# Designing a minibinder against FtsE

An arginine stands out in this site on FtsE, the bacterial cell division ATP-binding protein: it hydrogen-bonds to the backbone of a 72-residue minibinder just where the binder's first helix ends. All structures and binding effects here are model predictions, and experiments might show something different.

Target sequence: MSFSDEPIVSIRNANIFQDHATVLSEITFDIGKGEFLYLVGRTGSGKSSLLKTLYGDLPLRLGDIKVVGYDIRGIKSSDVPYLRRKIGIIFQDFELFYDRSVAENLYFVMKATGWKEKSKMKSRLAEVLMRVGLGSVSSKMPHQLSGGEQQRVVIARALINEPQILFADEPTGNLDPEVSDGIMKLFLEINKSGTSVVMATHNHHLLQKFPARVIKCEGGKIKDSTKENFELTGLF

Starting binder: MKKLEEILKILRPYFSKKQLKIIKDVLEDGIFSGSFKALREKFYEHSDVFADLEGDIEFFEEIFEELKEEEQ

In silico complex, binder last:
């Protein structure tokens, strides 16, 4: 067996808890390096709880999960920041400081994650903004940006530390359909460059327009589109 | 304190919930008392929770000074 072939996320017989209840039980699947997949299911199906378990916000009590080389069940609080620097997390709501510029927003995160050299920080700022198609907004305030541009800044922020995988929880939920398509194309470009992407969504339009592997959370279990024929409309 | 809450929300992708709770409690106590020296001691009480304790303290000292200036 070659370690170079290891999945970027490995889940084995894991139970996912939310508060006082198991929301997914005995789940097993892998996410490959460079893979793009959707995580789908109704509200309360365990999508967000699964994501939170993968990035260390919810404890894993039963089963085994490895994410980017970290054993999630045994992870210490002091290790979580190092896990979090190898992943990017994107939420539905824009969480930007509106009292400072785009550049200052990104510099804040660089400082919070251990960057110290100003010249390297300035170069990285330019690089991540260019990757999201925003080459001349660094001095602008967030209120001067459209919702789509603000989401691109949030994505650039998630790319700062060169993550191996992005976890996006309803990343287009606050955007109109045409803007959402543009953001999806950006995620696909990031994925083509080698970054794995997991996108939790219930936006049926995205699944139809941008087909990819689907993990469906339903009935306390998961279904994997690579192991089963897709049920025709069970996603609705 | 609204500004601290904004900072903690933006830091959610990078710190654990346990770390953010401690950061919140320590910074709130420091703003109330007006002293970062006491804050540093409280961070050291949680040395087993933070990966780069001195680096984290340096970053949050900058945050404390920013929050303190806004209180004036």
């Amino acid at each position: 067996m070659s370690f170079s072939d290891e999945p970027i996320v490995s889940i084995r017989n894991a139970n996912i808890f939310q508060d006082h209840a198991t929301v997914l039980s005995e789940i097993t699947f892998d996410i490959g390096k460079g893979e793009f997949l959707y995580l789908v299911g109704r509200t309360g199906s365990g999508k967000s709880s699964l994501l939170k378990t993968l990035y260390g916000d919810l404890p894993l009590r039963l089963g085994d999960i490895k994410v980017v080389g970290y054993d999630i069940r045994g992870i210490k609080s002091s290790d979580v920041p190092y896990l979090r620097r190898k992943i990017g997390i994107i939420f539905q709501d824009f969480e930007l400081f509106y009292d400072r510029s785009v550049a200052e927003n990104l510099y804040f995160v660089m400082k919070a994650t251990g960057w110290k050299e100003k010249s390297k920080m300035k170069s990285r700022l330019a690089e991540v903004l260019m990757r999201v198609g925003l080459g001349s907004v660094s001095s602008k305030m967030p209120h001067q940006l459209s919702g789509g541009e603000q989401q691109r800044v949030v994505i650039a922020r998630a790319l700062i530390n060169e993550p191996q995988i992005l976890f996006a929880d309803e990343p287009t939920g606050n955007l109109d359909p045409e803007v959402s398509d543009g953001i999806m194309k950006l995620f696909l470009e990031i994925n083509k460059s080698g970054t794995s992407v997991v996108m939790a969504t219930h936006n049926h339009h995205l699944l139809q327009k941008f087909p990819a592997r689907v993990i469906k959370c339903e009935g306390g279990k998961i279904k994997d589109s690579t192991k089963e024929n897709f049920e025709l409309t069970g996603l609705f | 304190m609204k500004k601290l809450e904004e900072i903690l929300k933006i830091l959610r992708p990078y710190f654990s919930k346990k770390q953010l709770k401690i950061i919140k409690d320590v910074l709130e106590d420091g703003i109330f008392s007006g002293s970062f020296k006491a804050l540093r001691e409280k961070f050291y009480e949680h040395s087993d929770v933070f990966a780069d304790l001195e680096g984290d303290i340096e970053f949050f000292e900058e945050i404390f000074e920013e929050l303190k200036e806004e209180e004036q």

That arginine is the target's Arg84. The binder's helix 1 lies along the target's Phe91, Phe97 and Phe108, while helix 4 covers Phe108 and Ala112 and forms salt bridges with Arg100 and Lys116. Helices 2 and 3 and nearby loops meet the target helix that runs through Ser77 and Tyr82. Each round edits the reference, the best design so far, which at first is the starting binder.

## 1. Ile10Ala + Phe50Leu

Ile10Ala + Phe50Leu is predicted to be deleterious. In helix 1, Ile10 rests against the target's Glu95, Leu96, Phe97 and Phe108, whereas alanine reaches only the phenylalanines. The binder's loop residue Phe50 merely grazes target Ser78, and leucine makes no lasting contact. Reduced packing at position 10 seems the likelier cause, though the edits are not tested separately.

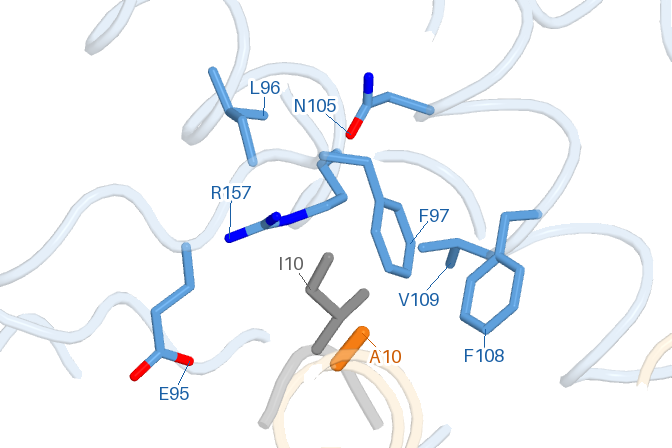
Ile10Ala, with the old side chain in gray, the new one in orange and target residues, including Leu96, Phe97 and Phe108, in blue. Each close-up shows one of several predicted models, with close polar atoms joined by dashes; only those that persist from model to model count as bonds in the text.

## 2. Ile7Val + Arg12Ile

With Ile7Val + Arg12Ile, predicted affinity is about the same, and the reference stays. Valine keeps the contact with target Phe97. Isoleucine at binder position 12 gives up the salt bridge to target Glu95 but retains the packing on Phe91 and the backbone hydrogen bond to Arg84. The salt bridge may be dispensable, or offset by a new hydrogen bond from binder Ser16 to target Ser77.

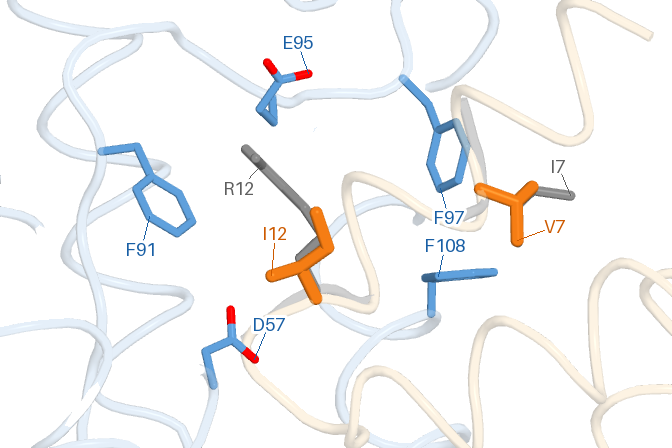
Arg12Ile and Ile7Val beside target Phe91, Glu95 and Phe97.

## 3. Gln19Phe + Phe59Tyr + Ile63Glu + Glu66Phe

The modelled interaction gets much weaker with Gln19Phe + Phe59Tyr + Ile63Glu + Glu66Phe. Neither new phenylalanine settles on the target, so a hydrogen bond to its Ser77 backbone and a salt bridge to its Arg100 go unreplaced. In helix 4, Tyr59 loses contact with target Phe108, and Glu63 puts a charge against that nonpolar ring. Any of these could contribute.

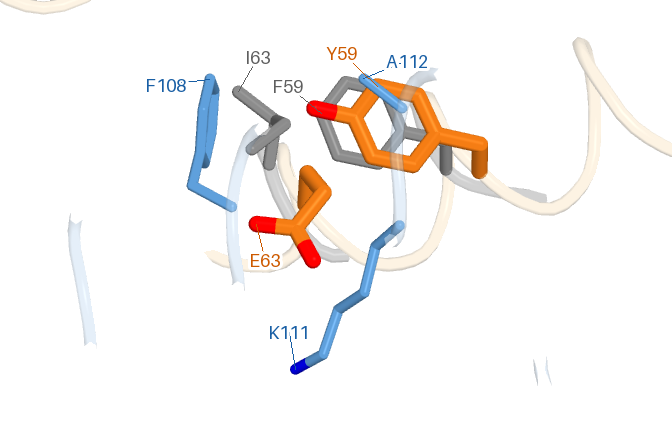
Phe59Tyr and Ile63Glu with target Phe108, Lys111 and Ala112.

## 4. Ile7Val + Ile10Val + Arg12Gly + Tyr14Lys

Ile7Val + Ile10Val + Arg12Gly + Tyr14Lys is expected to give a far weaker binder. Val10 no longer reaches target Glu95 or Leu96, and Gly12 keeps only its backbone bond to target Arg84. Lys14 hydrogen-bonds to the target backbone at Arg84 and Ile87 but loses tyrosine's contact with Val109. Helix 1 probably sheds too much packing at once, and glycine may also destabilize it.

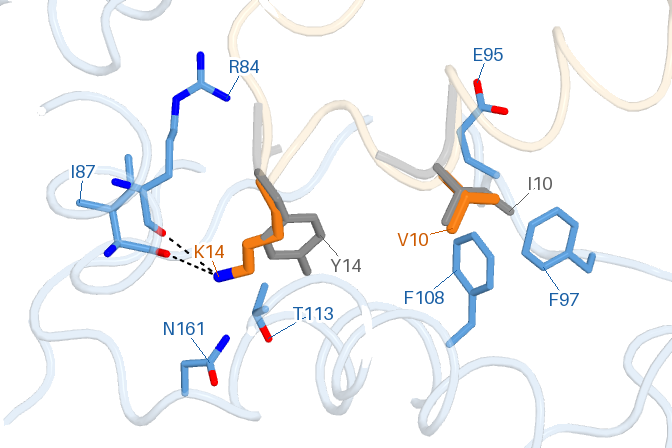
Tyr14Lys and Ile10Val among target Arg84, Ile87, Phe97, Phe108 and Thr113.

## 5. Ile10Asp + Arg12Tyr + Lys17Tyr + Asp48Gln

Predicted affinity decreases sharply with Ile10Asp + Arg12Tyr + Lys17Tyr + Asp48Gln. The variant cannot be placed reliably on the target, so its contacts are unknown. One plausible cause is aspartate replacing the isoleucine that sits against target Phe97 and Phe108, since burying a carboxylate is costly.

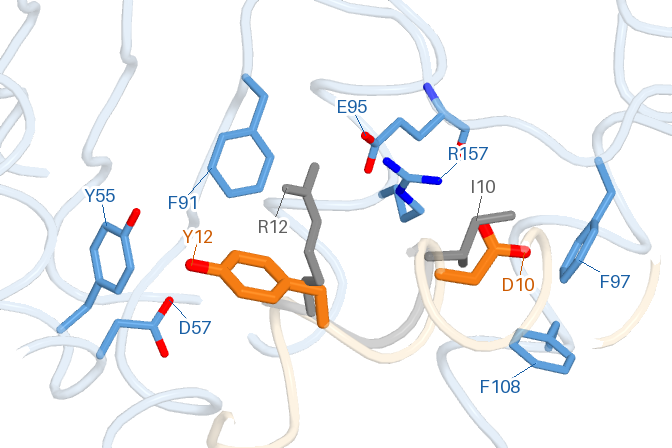
Arg12Tyr and Ile10Asp, overlaid on the reference pose, near target Phe91, Glu95, Phe97 and Phe108.

## 6. Ile10Trp + Ala51His

Ile10Trp + Ala51His is predicted to be strongly deleterious. Tryptophan keeps isoleucine's partners, extends to the target's Asn105, Val109 and Arg157, and hydrogen-bonds to its Glu95 backbone. The binder's His51 touches target Ser78 as well as Tyr82. These added contacts do not explain the loss; the larger rings may fit only with strain.

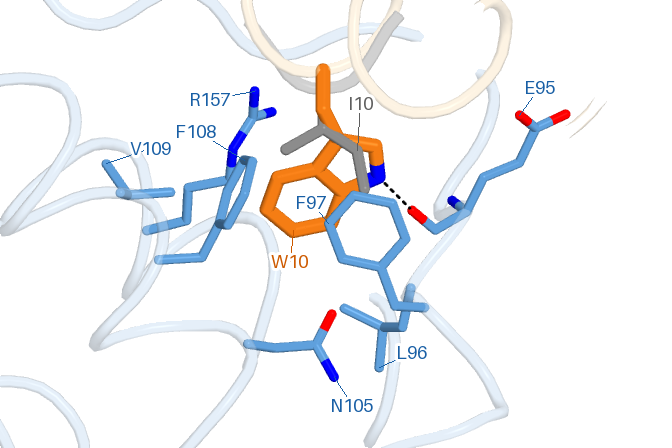
Ile10Trp with target Glu95, Phe97, Asn105, Phe108 and Arg157.

## 7. Lys3Asn + Pro13Tyr

Lys3Asn + Pro13Tyr is predicted to be neutral and is not kept. Asn3 loses the salt bridge to target Asp99, along with an unfavorable approach to Arg100. Tyr13 preserves the backbone bond to target Arg84 and the contact with Phe91, trades Ile89 for Arg157, and hydrogen-bonds to Glu95. Binder position 13 appears to have room for a larger side chain.

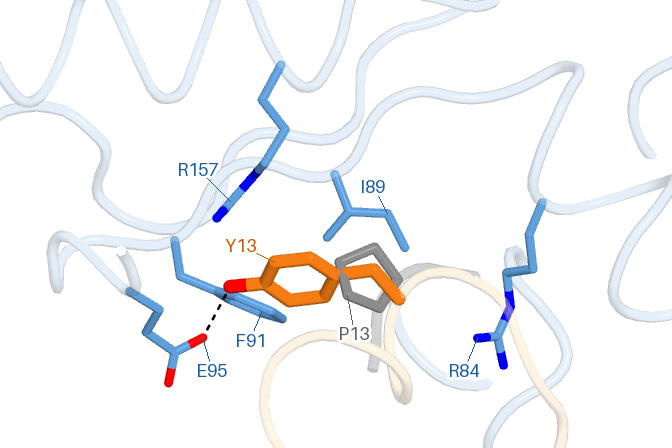
Pro13Tyr beside target Arg84, Ile89, Phe91, Glu95 and Arg157.

## 8. Lys3Met + Tyr14Gln

With Lys3Met + Tyr14Gln, the modelled interaction gets weaker. Gln14 still touches target Val109 and Thr113, but offers a polar amide in place of a broad ring. Salt bridges to target Asp99 and Arg100 also disappear. Because round 7 tolerates the loss of binder Lys3, the tyrosine edit is the more likely cause.

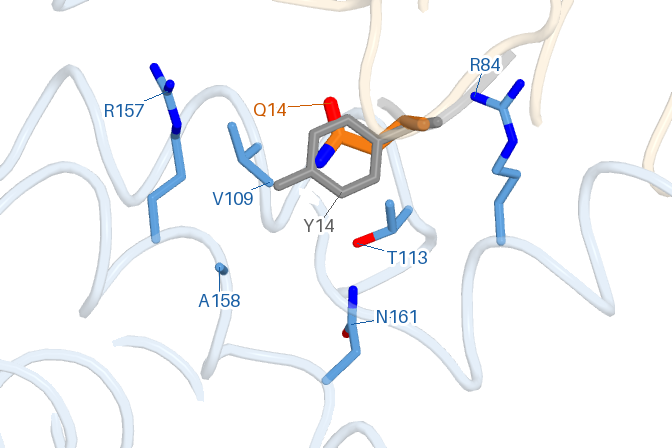
Tyr14Gln near target Arg84, Val109 and Thr113.

## 9. Ala51Pro + Gly55Glu

Predicted affinity increases with Ala51Pro + Gly55Glu, and this variant becomes the reference. Pro51 adds target Ser78 to alanine's contact with Tyr82, while Glu55 in helix 4 reaches target Lys116. Binder Asp52 gains a hydrogen bond to target Tyr82, although binder Val49 loses its backbone bond to Ser78. Adding proline and removing glycine both restrict the backbone, which may steady this segment.

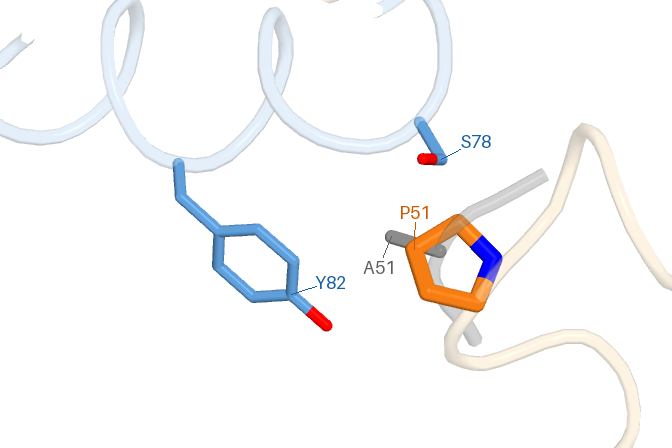
Ala51Pro against target Ser78 and Tyr82.

## 10. Pro13Leu + Val49Glu

Pro13Leu + Val49Glu is predicted to be beneficial, and both edits carry forward. Leu13 covers target Ile89 and Phe91, where the reference's proline reaches only Ile89, though its backbone bond to Arg84 is absent in this model. In helix 3, Glu49 turns a glancing contact into a hydrogen bond with target Ser77. The gain could come from nonpolar packing, the polar bond or both.

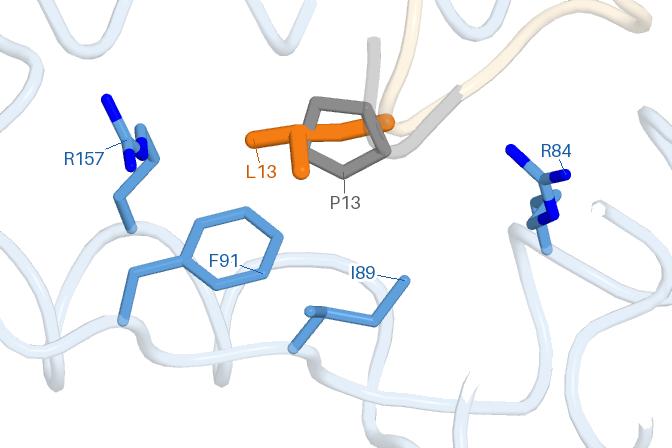
Pro13Leu with target Arg84, Ile89 and Phe91.

## 11. Ser16Trp + Ile63Tyr

A much weaker binder is expected from Ser16Trp + Ile63Tyr. In the reference, loop residue Ser16 hydrogen-bonds to target Ser77. Tryptophan loses that bond despite reaching the target's Lys76 and Gly56 backbone, and binder Lys18 comes off Ser77. Tyr63 still meets target Phe108. The loop may suit a small polar residue, but the tyrosine could share the blame.

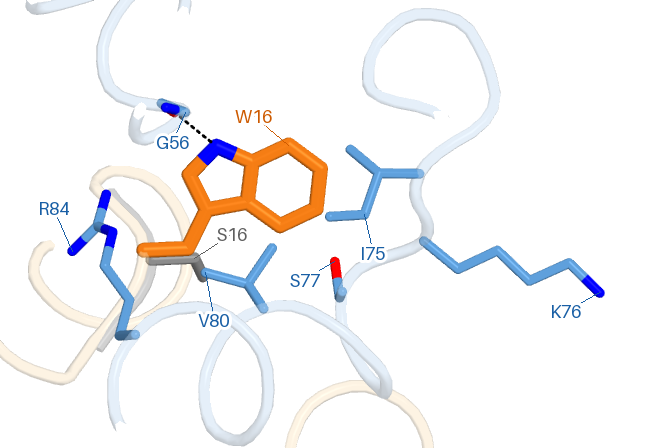
Ser16Trp among target Gly56, Lys76, Ser77 and Val80.

## 12. Ile7Phe + Lys9Arg + Asp56Leu + Lys68Tyr

The modelled interaction gets stronger with Ile7Phe + Lys9Arg + Asp56Leu + Lys68Tyr, giving a new reference. Phe7 keeps target Phe97 and Phe108 and adds Arg100. In helix 4, Leu56 settles on target Ala112, where aspartate has no stable partner. Arg9 touches target Glu95 as lysine does, and Tyr68 stays off the interface. Extra nonpolar coverage is a reasonable explanation, though no edit is isolated.

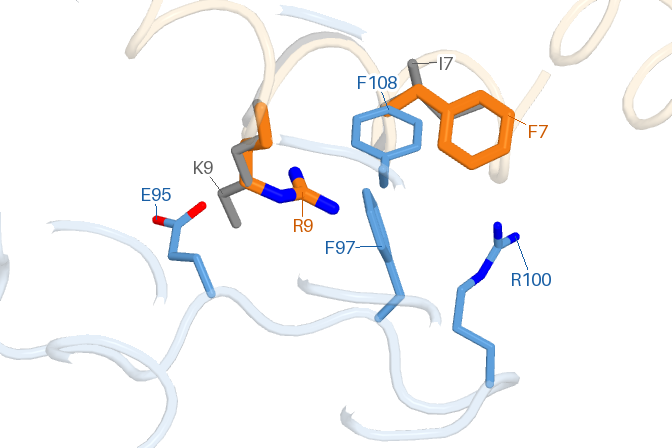
Ile7Phe and Lys9Arg beside target Glu95, Phe97, Arg100 and Phe108.

## 13. Tyr14Asp + Asp52Trp

Tyr14Asp + Asp52Trp causes a large decrease in predicted affinity. Asp14 loses target Val109 and brings a charge to a largely nonpolar spot. Trp52 spreads over the target's Pro81, Tyr82, Arg85, Thr113 and Gly114 but forfeits the Arg85 salt bridge. Both may matter, and rounds 4 and 8 likewise suggest that binder position 14 needs its ring.

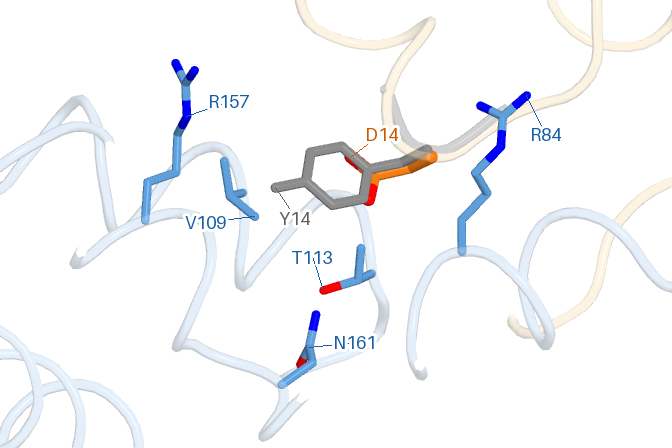
Tyr14Asp near target Val109, Thr113 and Arg157.

## 14. Phe7Trp + Phe59Gly

Phe7Trp + Phe59Gly is expected to make a weaker binder. Trp7 keeps the same partners as phenylalanine. Gly59 abandons target Phe108 and Ala112 and only brushes Lys111, while neighboring binder Glu58 loses its salt bridge to target Lys116. The missing ring at position 59, perhaps with a looser helix 4, is the more plausible cause.

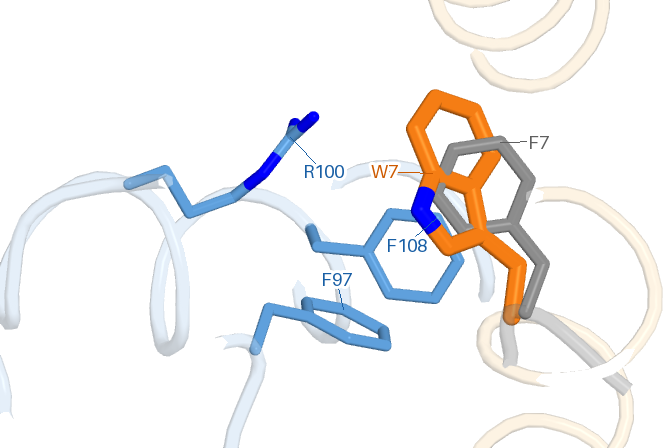
Phe7Trp with target Phe97, Arg100 and Phe108.

## 15. Ser16Arg + Asp48His

Ser16Arg + Asp48His is predicted to be deleterious. Arg16 remains against target Ser77 and Val80 but lacks serine's hydrogen bond, and binder Lys18 again loses Ser77. Binder position 48 only skims target Ser78 with either side chain, which points toward the serine edit.

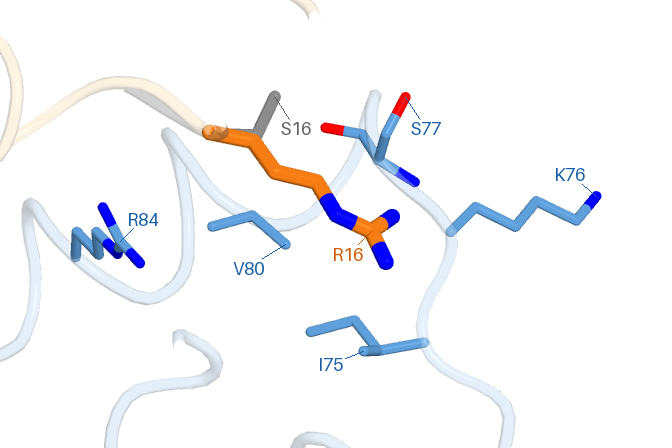
Ser16Arg beside target Lys76, Ser77 and Val80.

## 16. Lys18Tyr + Glu55Trp

Lys18Tyr + Glu55Trp leaves the modelled interaction essentially unchanged, so the reference stands. In helix 2, Tyr18 touches target Ser77 as lysine does. Trp55 replaces a marginal contact with packing across the target's Arg85, Ala112, Thr113, Gly114 and Lys116, while binder Leu56 loses Ala112. The gain and loss may cancel.

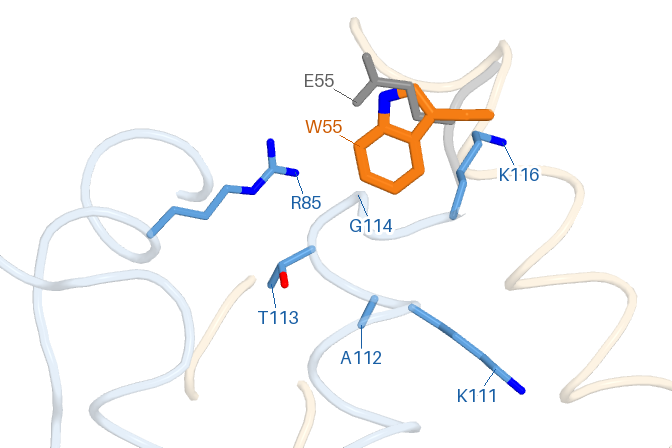
Glu55Trp among target Arg85, Ala112, Gly114 and Lys116.

## 17. Ser16Val + Glu49Ser

Predicted affinity decreases with Ser16Val + Glu49Ser. Both original residues hydrogen-bond to target Ser77, and neither replacement does: Val16 keeps only target Val80, and Ser49 makes no consistent contact. Binder Lys18 also leaves that serine. Polar contact here appears useful, although each edit's share is unknown.

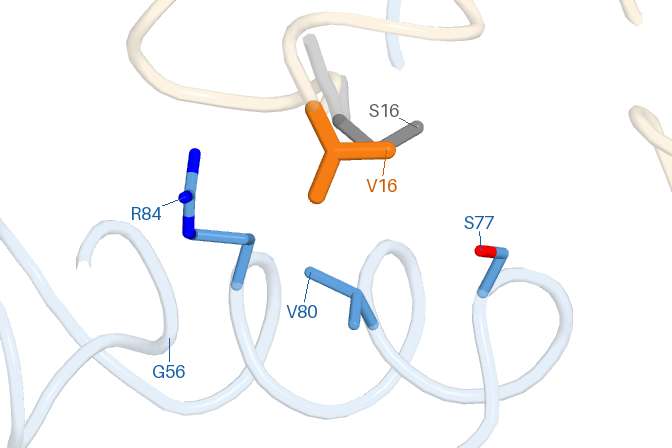
Ser16Val near target Ser77, Val80 and Arg84.

## 18. Phe7Ile + Phe36Met

Phe7Ile + Phe36Met is predicted to be neutral and is not adopted. Ile7 drops target Arg100 but holds Phe97 and Phe108, and position 36 in helix 3 is off the interface either way. This suggests that the gain in round 12 owes more to its other edits, possibly Asp56Leu, than to phenylalanine.

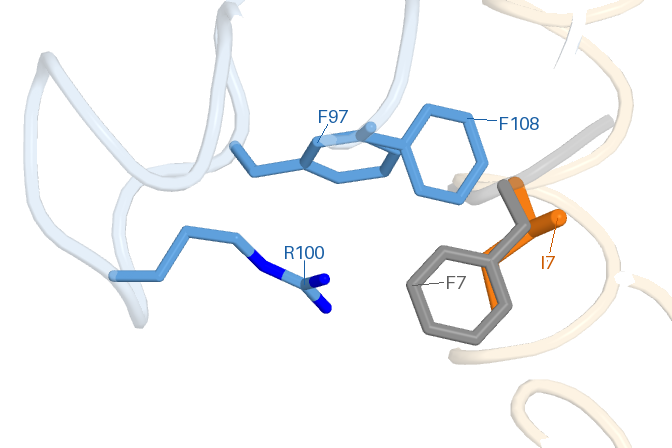
Phe7Ile with target Phe97, Arg100 and Phe108.

## The final design and what FtsE favors

The best design is the reference from round 12, expected to be a much stronger binder than the start, with a confidently predicted interface. It carries Ile7Phe + Lys9Arg + Pro13Leu + Val49Glu + Ala51Pro + Gly55Glu + Asp56Leu + Lys68Tyr.

Final sequence: MKKLEEFLRILRLYFSKKQLKIIKDVLEDGIFSGSFKALREKFYEHSDEFPDLEELIEFFEEIFEELYEEEQ

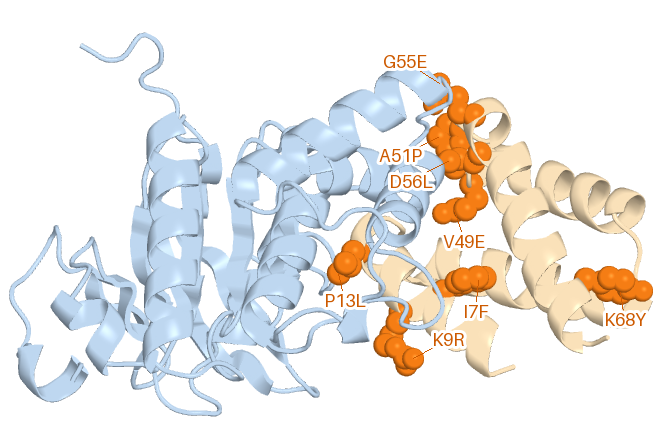
The final complex, with the target in pale blue, the binder in pale orange and side chains that differ from the start as orange spheres.

Since every round combines edits, preferences at single positions are inferences. The predictions favor a nonpolar face on helix 1, with isoleucine at position 10 against target Phe97 and Phe108, leucine at 13 against Ile89 and Phe91, and tyrosine at 14 against Val109 and Thr113. The backbone at the end of this helix should stay within reach of target Arg84. On helix 4, they favor Leu56, Phe59 and Ile63 covering the target's Phe108 and Ala112. Binder position 7 accepts several hydrophobic residues, and positions 3 and 12 can do without their salt bridges.

Around this core, the predictions favor binder Ser16 and Glu49 hydrogen-bonding to target Ser77, and a loop with Pro51 on target Tyr82 and Asp52 paired with target Arg85. They disfavor smaller, charged or much bulkier residues at binder position 10, nonaromatic polar ones at 14, larger ones at 16, and edits at 59 or 63 that uncover target Phe108 or bring polar groups to it. Extra contact from a large side chain is no assurance of higher predicted affinity; matching the size and polarity of each patch appears to matter more.